Researcher: The target is a stress-response A/B barrel domain-containing protein from Hymenochaetales, possibly just one domain of it, and the binder is a 90-residue minibinder.

Target sequence: MNIVLVKFTEGATSAQKEDWKRRISFLPSAIPEIKSLVCGKKIAHARDQGWDDGVILTFDNIYDMHTYSDATAHKEYQQATAEQTADKLIFDIEA

Starting binder: MKNYSDRELRDLAGGLVYRAHFATNDKDIDKAAARQVEYLGGLKDEAKAFEKIKKMAYDVKRWLADGMSARKAIKIVAKQLADLAEEQRQ

Modelled complex:
Amino acid sequence: MNIVLVKFTEGATSAQKEDWKRRISFLPSAIPEIKSLVCGKKIAHARDQGWDDGVILTFDNIYDMHTYSDATAHKEYQQATAEQTADKLIFDIEA
Amino acid sequence: MKNYSDRELRDLAGGLVYRAHFATNDKDIDKAAARQVEYLGGLKDEAKAFEKIKKMAYDVKRWLADGMSARKAIKIVAKQLADLAEEQRQ
């Protein structure tokens, strides 16, 4: 399981935040190693530590996760969203 | 020019399908094709390859708009990139 949290740049517009979500949500279509991607509306919480949004990705095995990490479409997504992304947290667990 | 494995071609095709999907104008398509030429590297005729890849990107955009799955589009583009690579080695 791979958890991606994002903090958007200060002043990021609603369109830029939506662009981030559209781009990361397309990755399962371009990268078949992604078993599932869950995204939704962030629910505010007193302990969210300022993280603005996030997604959860699953993989059949750690090798598929590494293939995703190296995939061209993943790199394109990172480059396309770098300017609206102030910070990321990546948290991986094997279940 | 490099010999690409089936996996490498699928990966390159995935990148092109991604860029074509998010392209919003002709300039975006030009950039998508130029980036693909850069990824392939070592092409004998970059101008010819650029025009062929530009056509691939427009086709992908139309196919996805018409309801084709991205996975099917990737398979077609991977084959087209393989043919282009072979043509460049002539």

Where does it sit?

Modeller: On a mostly helical site, around target residues 22–33 and 70–79. The binder's helix 1 lies against it, flanked by helices 2 and 4. All structures and outcomes here are computed, not measured.

Researcher: True or false: Gly14→Phe/Tyr39→Arg makes the binder weaker.

Modeller: True, it is predicted to be far weaker, with no reliable bound arrangement. Gly14 in helix 1 lies near the target's Ala30 and Ala73, perhaps leaving no room for a ring. Tyr39 in helix 2 normally rests on target Thr72 and Glu76 and hydrogen-bonds to the latter. Either change could be responsible.

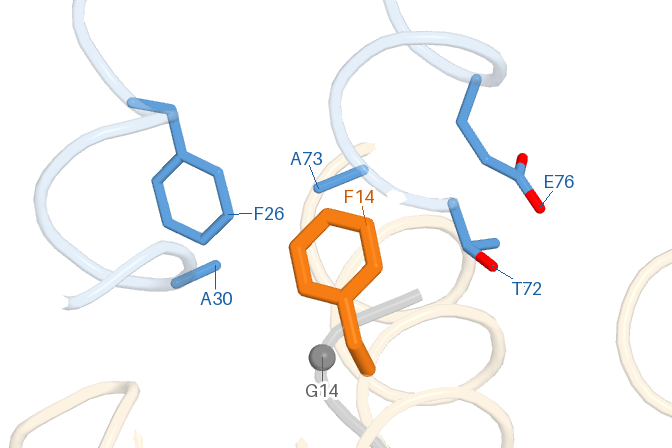
Gly14→Phe near target Ala30 and Ala73, with the old side chain gray, the new one orange and target residues blue. The close-ups each come from a single predicted structure, whose polar contacts are dashed; the text counts only contacts that most of the models share.

Researcher: I'm worried Arg7→Trp/Arg71→Ile might wreck binding. Should I be?

Modeller: No, predicted binding stays about the same. In helix 1, tryptophan reaches target Thr67, where Arg7 has no steady contact. In helix 4, isoleucine gives up Arg71's contact with target Pro32 and only grazes Ser29. Neither change is kept.

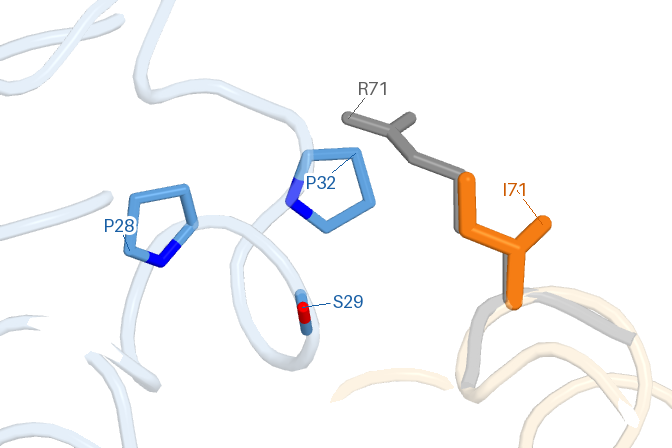
Arg71→Ile near target Pro28, Ser29 and Pro32.

Researcher: Is binding preserved, improved or reduced following Asp11→Tyr?

Modeller: Sharply reduced in the prediction, and the binder's placement becomes uncertain. Asp11 in helix 1 nestles against target Ala71 and Thr72, hydrogen-bonding to Thr72's side chain and backbone. A large, rigid ring probably doesn't fit there.

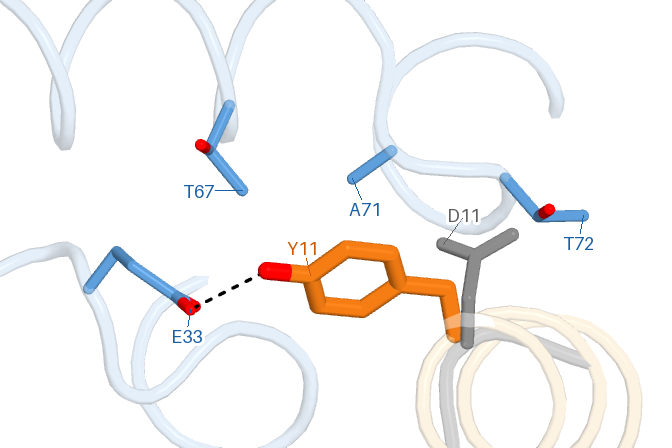
Asp11→Tyr near target Ala71 and Thr72.

Researcher: Briefly: Asp11→Ser/Ala85→Val and binding?

Modeller: Improves it, as modelled, so this becomes the current lead. Serine keeps the hydrogen bonds to target Thr72 with less bulk and no charge, and the binder's Tyr18 gains one to target Arg23's backbone. Position 85 in helix 4 has no steady target contact either way, though this step can't separate the changes.

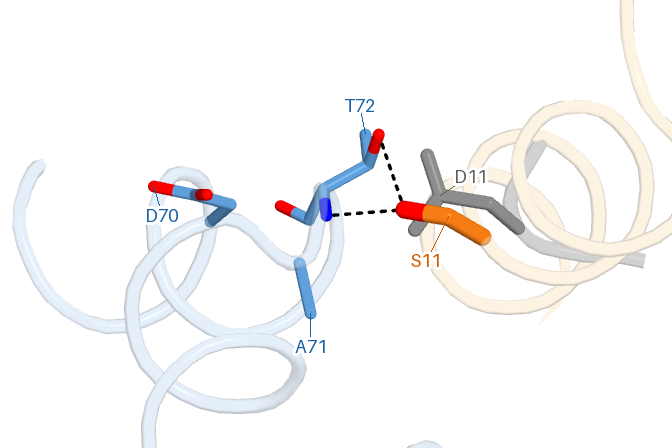
Asp11→Ser near target Asp70, Ala71 and Thr72.

Researcher: True or false: Arg19→Ala weakens binding.

Modeller: False, predicted binding is far stronger, and the change joins the current lead. Arg19 in helix 1 forms a salt bridge with target Glu76, which alanine hardly reaches. But the binder's Arg35 in helix 2, also paired with Glu76, now settles against it and target Gln79. The arginines may have been crowding each other.

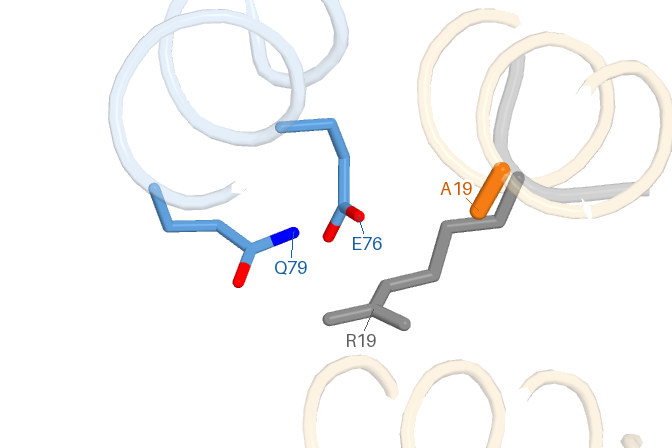
Arg19→Ala near target Glu76 and Gln79.

Researcher: Should I worry about Leu12→Gln?

Modeller: No, it seems to leave predicted binding alone. Both side chains only brush target Thr72 from helix 1, and the binder's Ser11 loses a hydrogen bond to that threonine at little apparent cost. Leu12 stays.

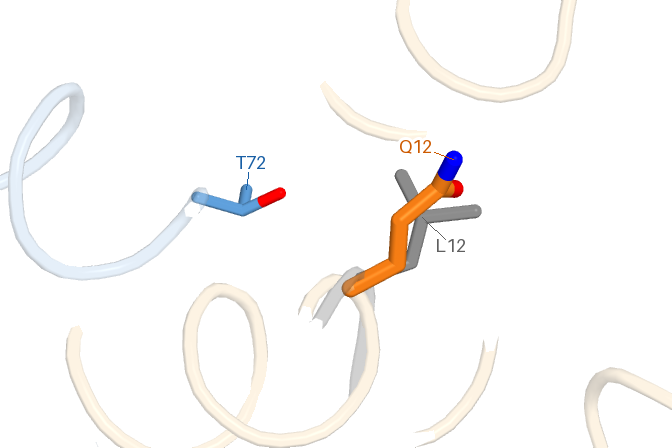
Leu12→Gln near target Thr72.

Researcher: Does Ser11→Leu/Phe22→Gln preserve, improve or reduce binding?

Modeller: It reduces modelled binding. Leucine touches target Thr67, and only its backbone bonds to Thr72. Phe22 in helix 1 lies across the target's Arg22, Arg23 and Phe26; glutamine hydrogen-bonds to that Arg22 and still meets Arg23, but leaves Phe26. The binder's Arg71 also lets go of target Pro28 and Pro32. Lost aromatic packing is a plausible cause.

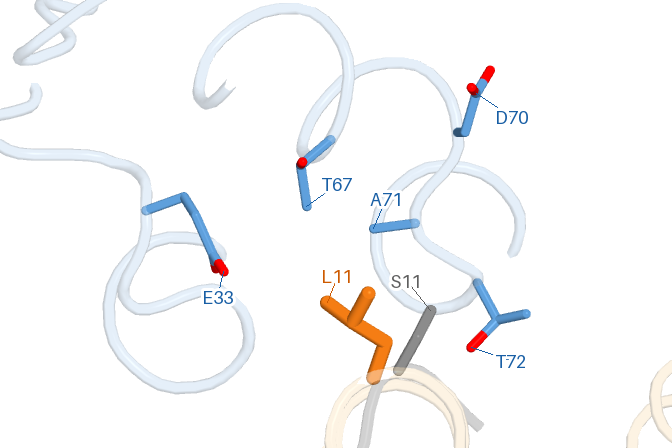
Ser11→Leu near target Thr67 and Thr72.

Researcher: Briefly: Arg10→Tyr/Tyr39→Lys?

Modeller: Impairs predicted binding badly. Arg10 in helix 1, which starts out paired with target Glu33, has no steady partner in the current lead; tyrosine there reaches target Pro32. Lysine keeps Tyr39's contact with target Thr72 and turns the Glu76 hydrogen bond into a salt bridge, while the binder's Tyr18 leaves target Ala30. Perhaps another positive charge beside Glu76 can't replace the ring, but the contacts don't settle it.

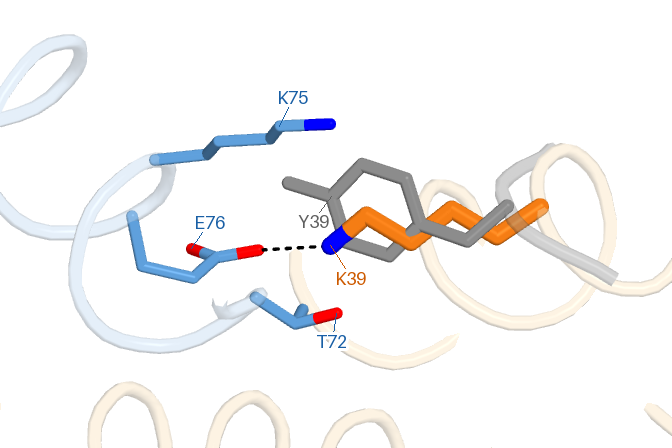
Tyr39→Lys near target Thr72, Lys75 and Glu76.

Researcher: True or false: Leu12→Phe/Phe22→Arg gives a weaker binder.

Modeller: True, much weaker by prediction, and no dependable complex emerges. An arginine replacing Phe22 would face the target's Arg22 and Arg23, where like charges could repel. The added bulk at position 12, near target Thr72, may contribute too.

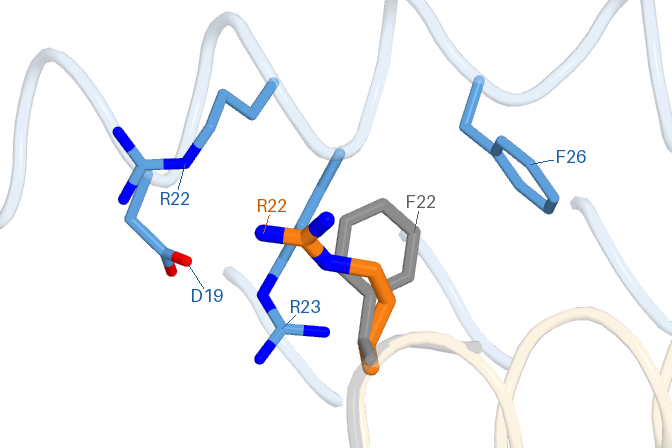
Phe22→Arg near target Arg22, Arg23 and Phe26.

Researcher: I'm worried about Arg10→Asp/Arg35→Leu. Should I be?

Modeller: Yes, binding is predicted to worsen greatly. Leucine can't make Arg35's salt bridge with target Glu76 and scarcely reaches it or Gln79. The binder's Tyr18 again leaves target Ala30. Position 10 has no steady contact either way, which points toward Arg35, although a negative charge near target Glu33 could also hurt.

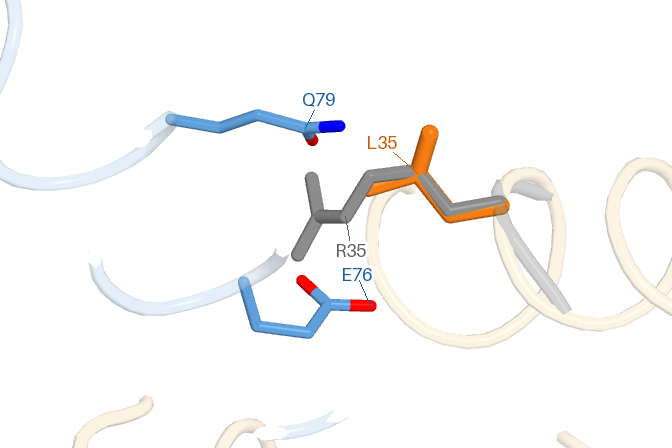
Arg35→Leu near target Glu76 and Gln79.

Researcher: Is binding preserved, improved or reduced with His21→Tyr?

Modeller: Preserved, in the prediction. Either ring leans on target Phe26 from helix 1, and the larger finds no new partner. His21 stays.

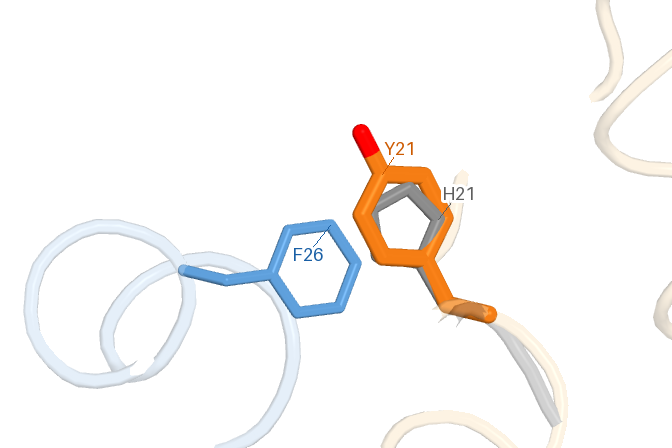
His21→Tyr near target Phe26.

Researcher: Briefly: Ser11→Leu by itself?

Modeller: Little predicted effect, so Ser11 stays. Leucine again trades serine's side-chain bonding with target Thr72 for contact with Thr67, keeping a backbone bond. The binder's Arg7 gains links to target Asp64 and Thr67, which may compensate. This suggests Phe22→Gln drives the loss in the earlier pair.

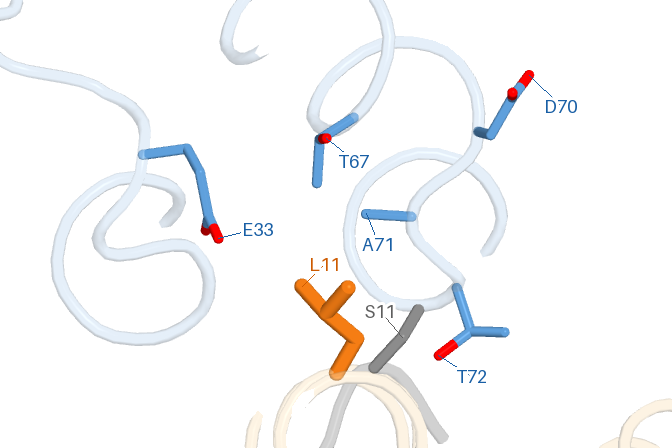
Ser11→Leu near target Thr67, Ala71 and Thr72.

Researcher: True or false: Arg71→Lys weakens binding.

Modeller: False; computed binding barely shifts. Arg71 hydrogen-bonds to target Pro28's backbone and rests on Pro32, while lysine holds neither. Those contacts appear dispensable, but the current lead is unchanged.

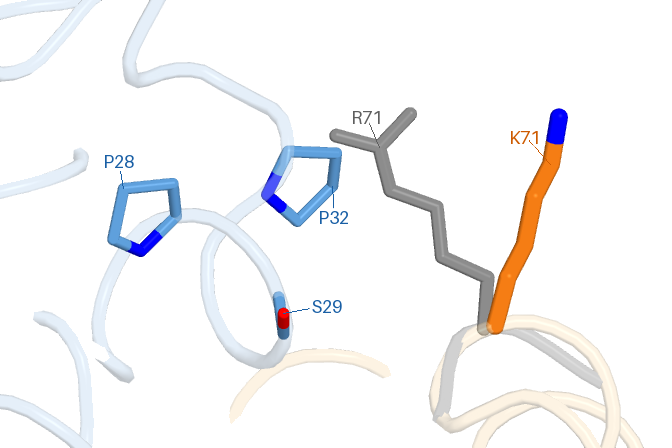
Arg71→Lys near target Pro28 and Pro32.

Researcher: Might Arg35→Thr/Ile74→Met wreck binding?

Modeller: Yes, a large drop is predicted. Threonine is short and uncharged, so the salt bridge to target Glu76 and the contact with Gln79 go. In helix 4, methionine keeps Ile74's contact with target Ala30 and adds Pro32, but the binder's Tyr18 slips off Ala30, and its Arg7 loses target Glu33. Arg35 is again the suspect, though not isolated.

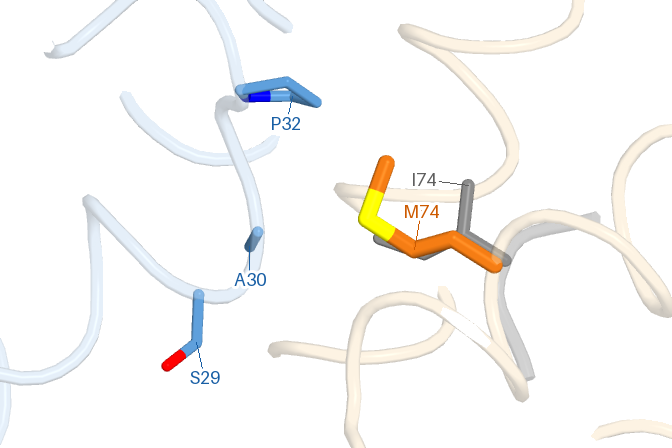
Ile74→Met near target Ser29, Ala30 and Pro32.

Researcher: Preserved, improved or reduced after His21→Phe/Arg71→Tyr?

Modeller: Preserved, as modelled, and neither is adopted. Phenylalanine meets target Phe26 just as histidine does. Tyrosine drops Arg71's contacts with target Pro28 and Pro32, again suggesting that they matter little.

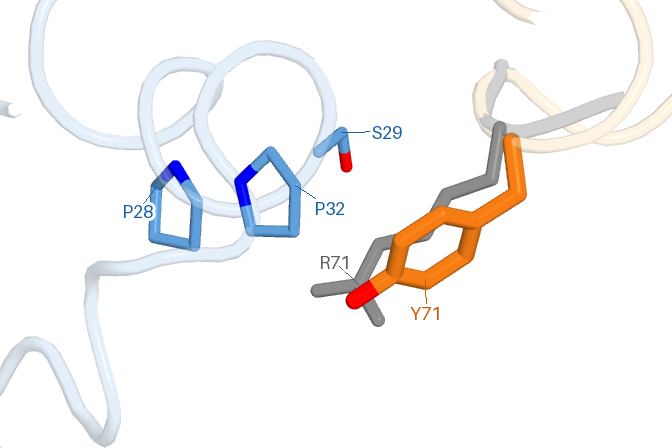
Arg71→Tyr near target Pro28, Ser29 and Pro32.

Researcher: Briefly: Arg10→Val and binding?

Modeller: Essentially no predicted effect. Neither side chain steadily touches the target, so this charge looks unnecessary. The current lead keeps Arg10.

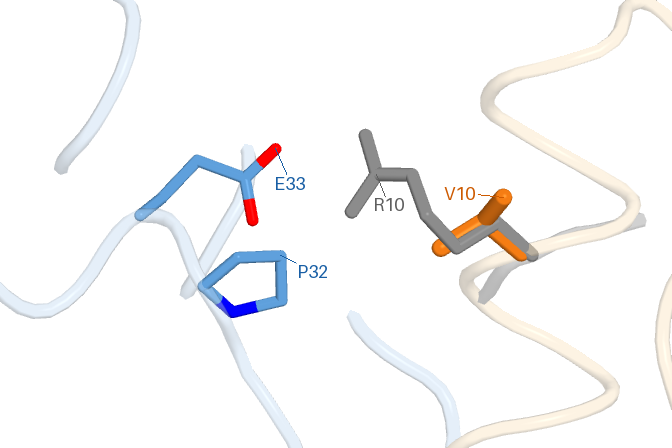
Arg10→Val near target Pro32 and Glu33.

Researcher: True or false: Phe22→Leu/Tyr39→Phe makes binding weaker.

Modeller: True, it is predicted to weaken. Leucine touches the same target residues, Arg22, Arg23 and Phe26, but lacks a flat aromatic face. Phenylalanine at 39 stays on target Thr72 but has no hydroxyl to bond with Glu76. Either loss could explain it.

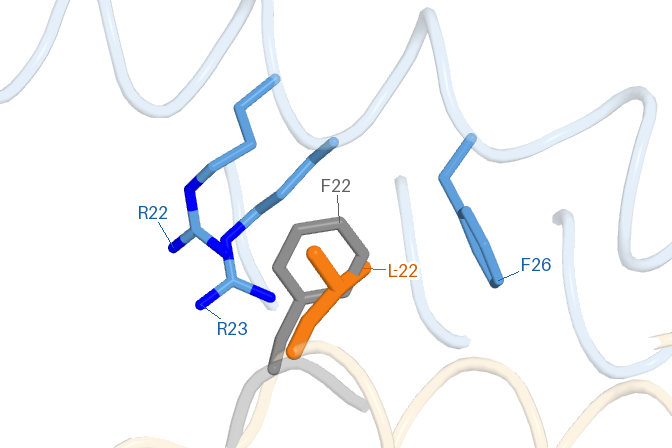
Phe22→Leu near target Arg22, Arg23 and Phe26.

Researcher: Should Arg7→Asn/Phe22→Gln worry me?

Modeller: Yes, modelled binding falls steeply. Asparagine loses Arg7's salt bridge with target Glu33, and glutamine keeps only target Arg23 from Phe22's patch. The binder's Arg71 also loses its bond to target Pro28. Weakening both ends of helix 1 may compound the damage.

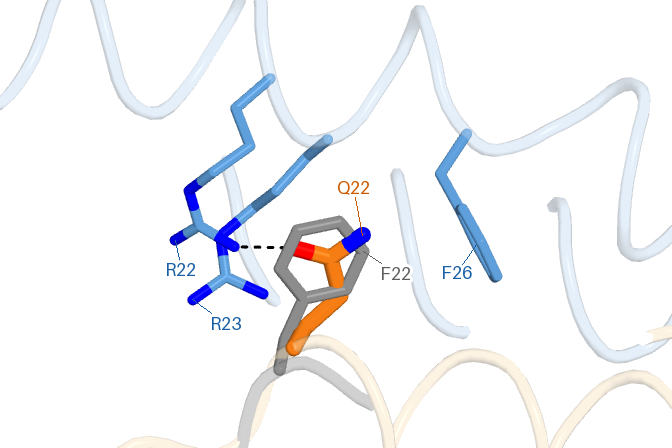
Phe22→Gln near target Arg22, Arg23 and Phe26.

Researcher: Is binding preserved, improved or reduced following Arg7→Gln/Arg10→Lys?

Modeller: Preserved, by prediction, so neither is taken up. Glutamine hydrogen-bonds to target Glu33, while lysine takes over the salt bridge and touches target Pro32. Either position seems able to supply the charge.

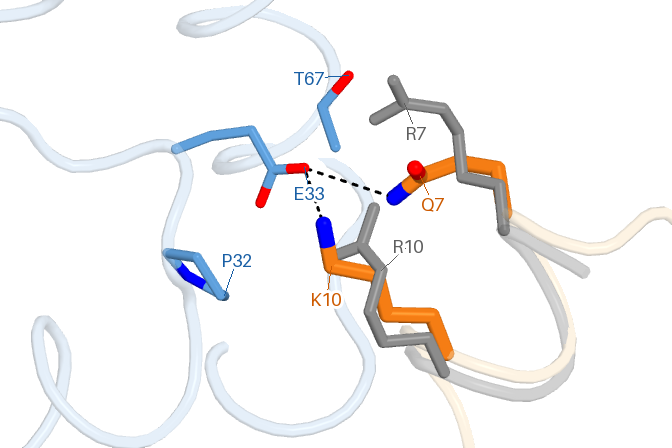
Arg7→Gln/Arg10→Lys near target Pro32, Glu33 and Thr67.

Researcher: Which design is best overall?

Modeller: The one carrying Asp11→Ser/Arg19→Ala/Ala85→Val. It is predicted to bind far better than the start, with a confidently modelled interface.

Final binder: MKNYSDRELRSLAGGLVYAAHFATNDKDIDKAAARQVEYLGGLKDEAKAFEKIKKMAYDVKRWLADGMSARKAIKIVAKQLADLVEEQRQ

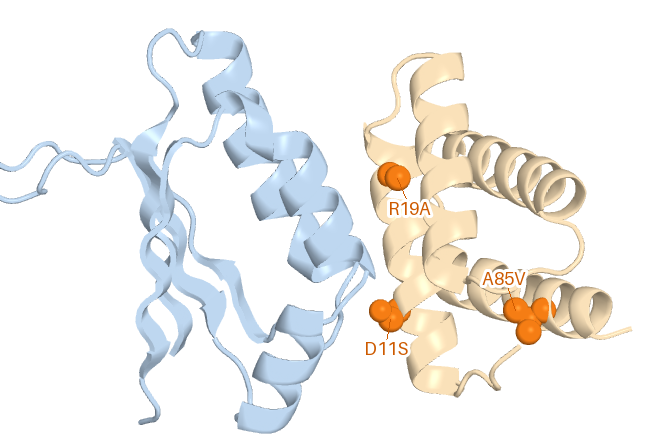
The final complex, with the target pale blue, the binder pale orange and side chains that differ from the start as orange spheres.

Researcher: So what does this target want from a binder?

Modeller: The predictions favor an aromatic core on helix 1. Tyr18, never varied, spans target Arg23, Phe26, Leu27, Ala30, Ala73, Glu76 and Tyr77, while the binder's Phe22 covers target Arg22, Arg23 and Phe26. At target Glu76, they favor the binder's Arg35 for a salt bridge and Tyr39 for a hydrogen bond, with alanine rather than another arginine at 19. Every replacement of Phe22, Arg35 or Tyr39 fares worse, though always alongside another change.

Binder position 11 suits serine beside target Thr72 and tolerates leucine. Position 21 accepts any of the rings tried against target Phe26, position 71 is permissive, and a positive charge at 7 or 10 can meet target Glu33. The predictions argue against tyrosine at 11 and, less certainly, against bulk at 14, a polar or positive side chain at 22, and extra positive charge crowding target Glu76.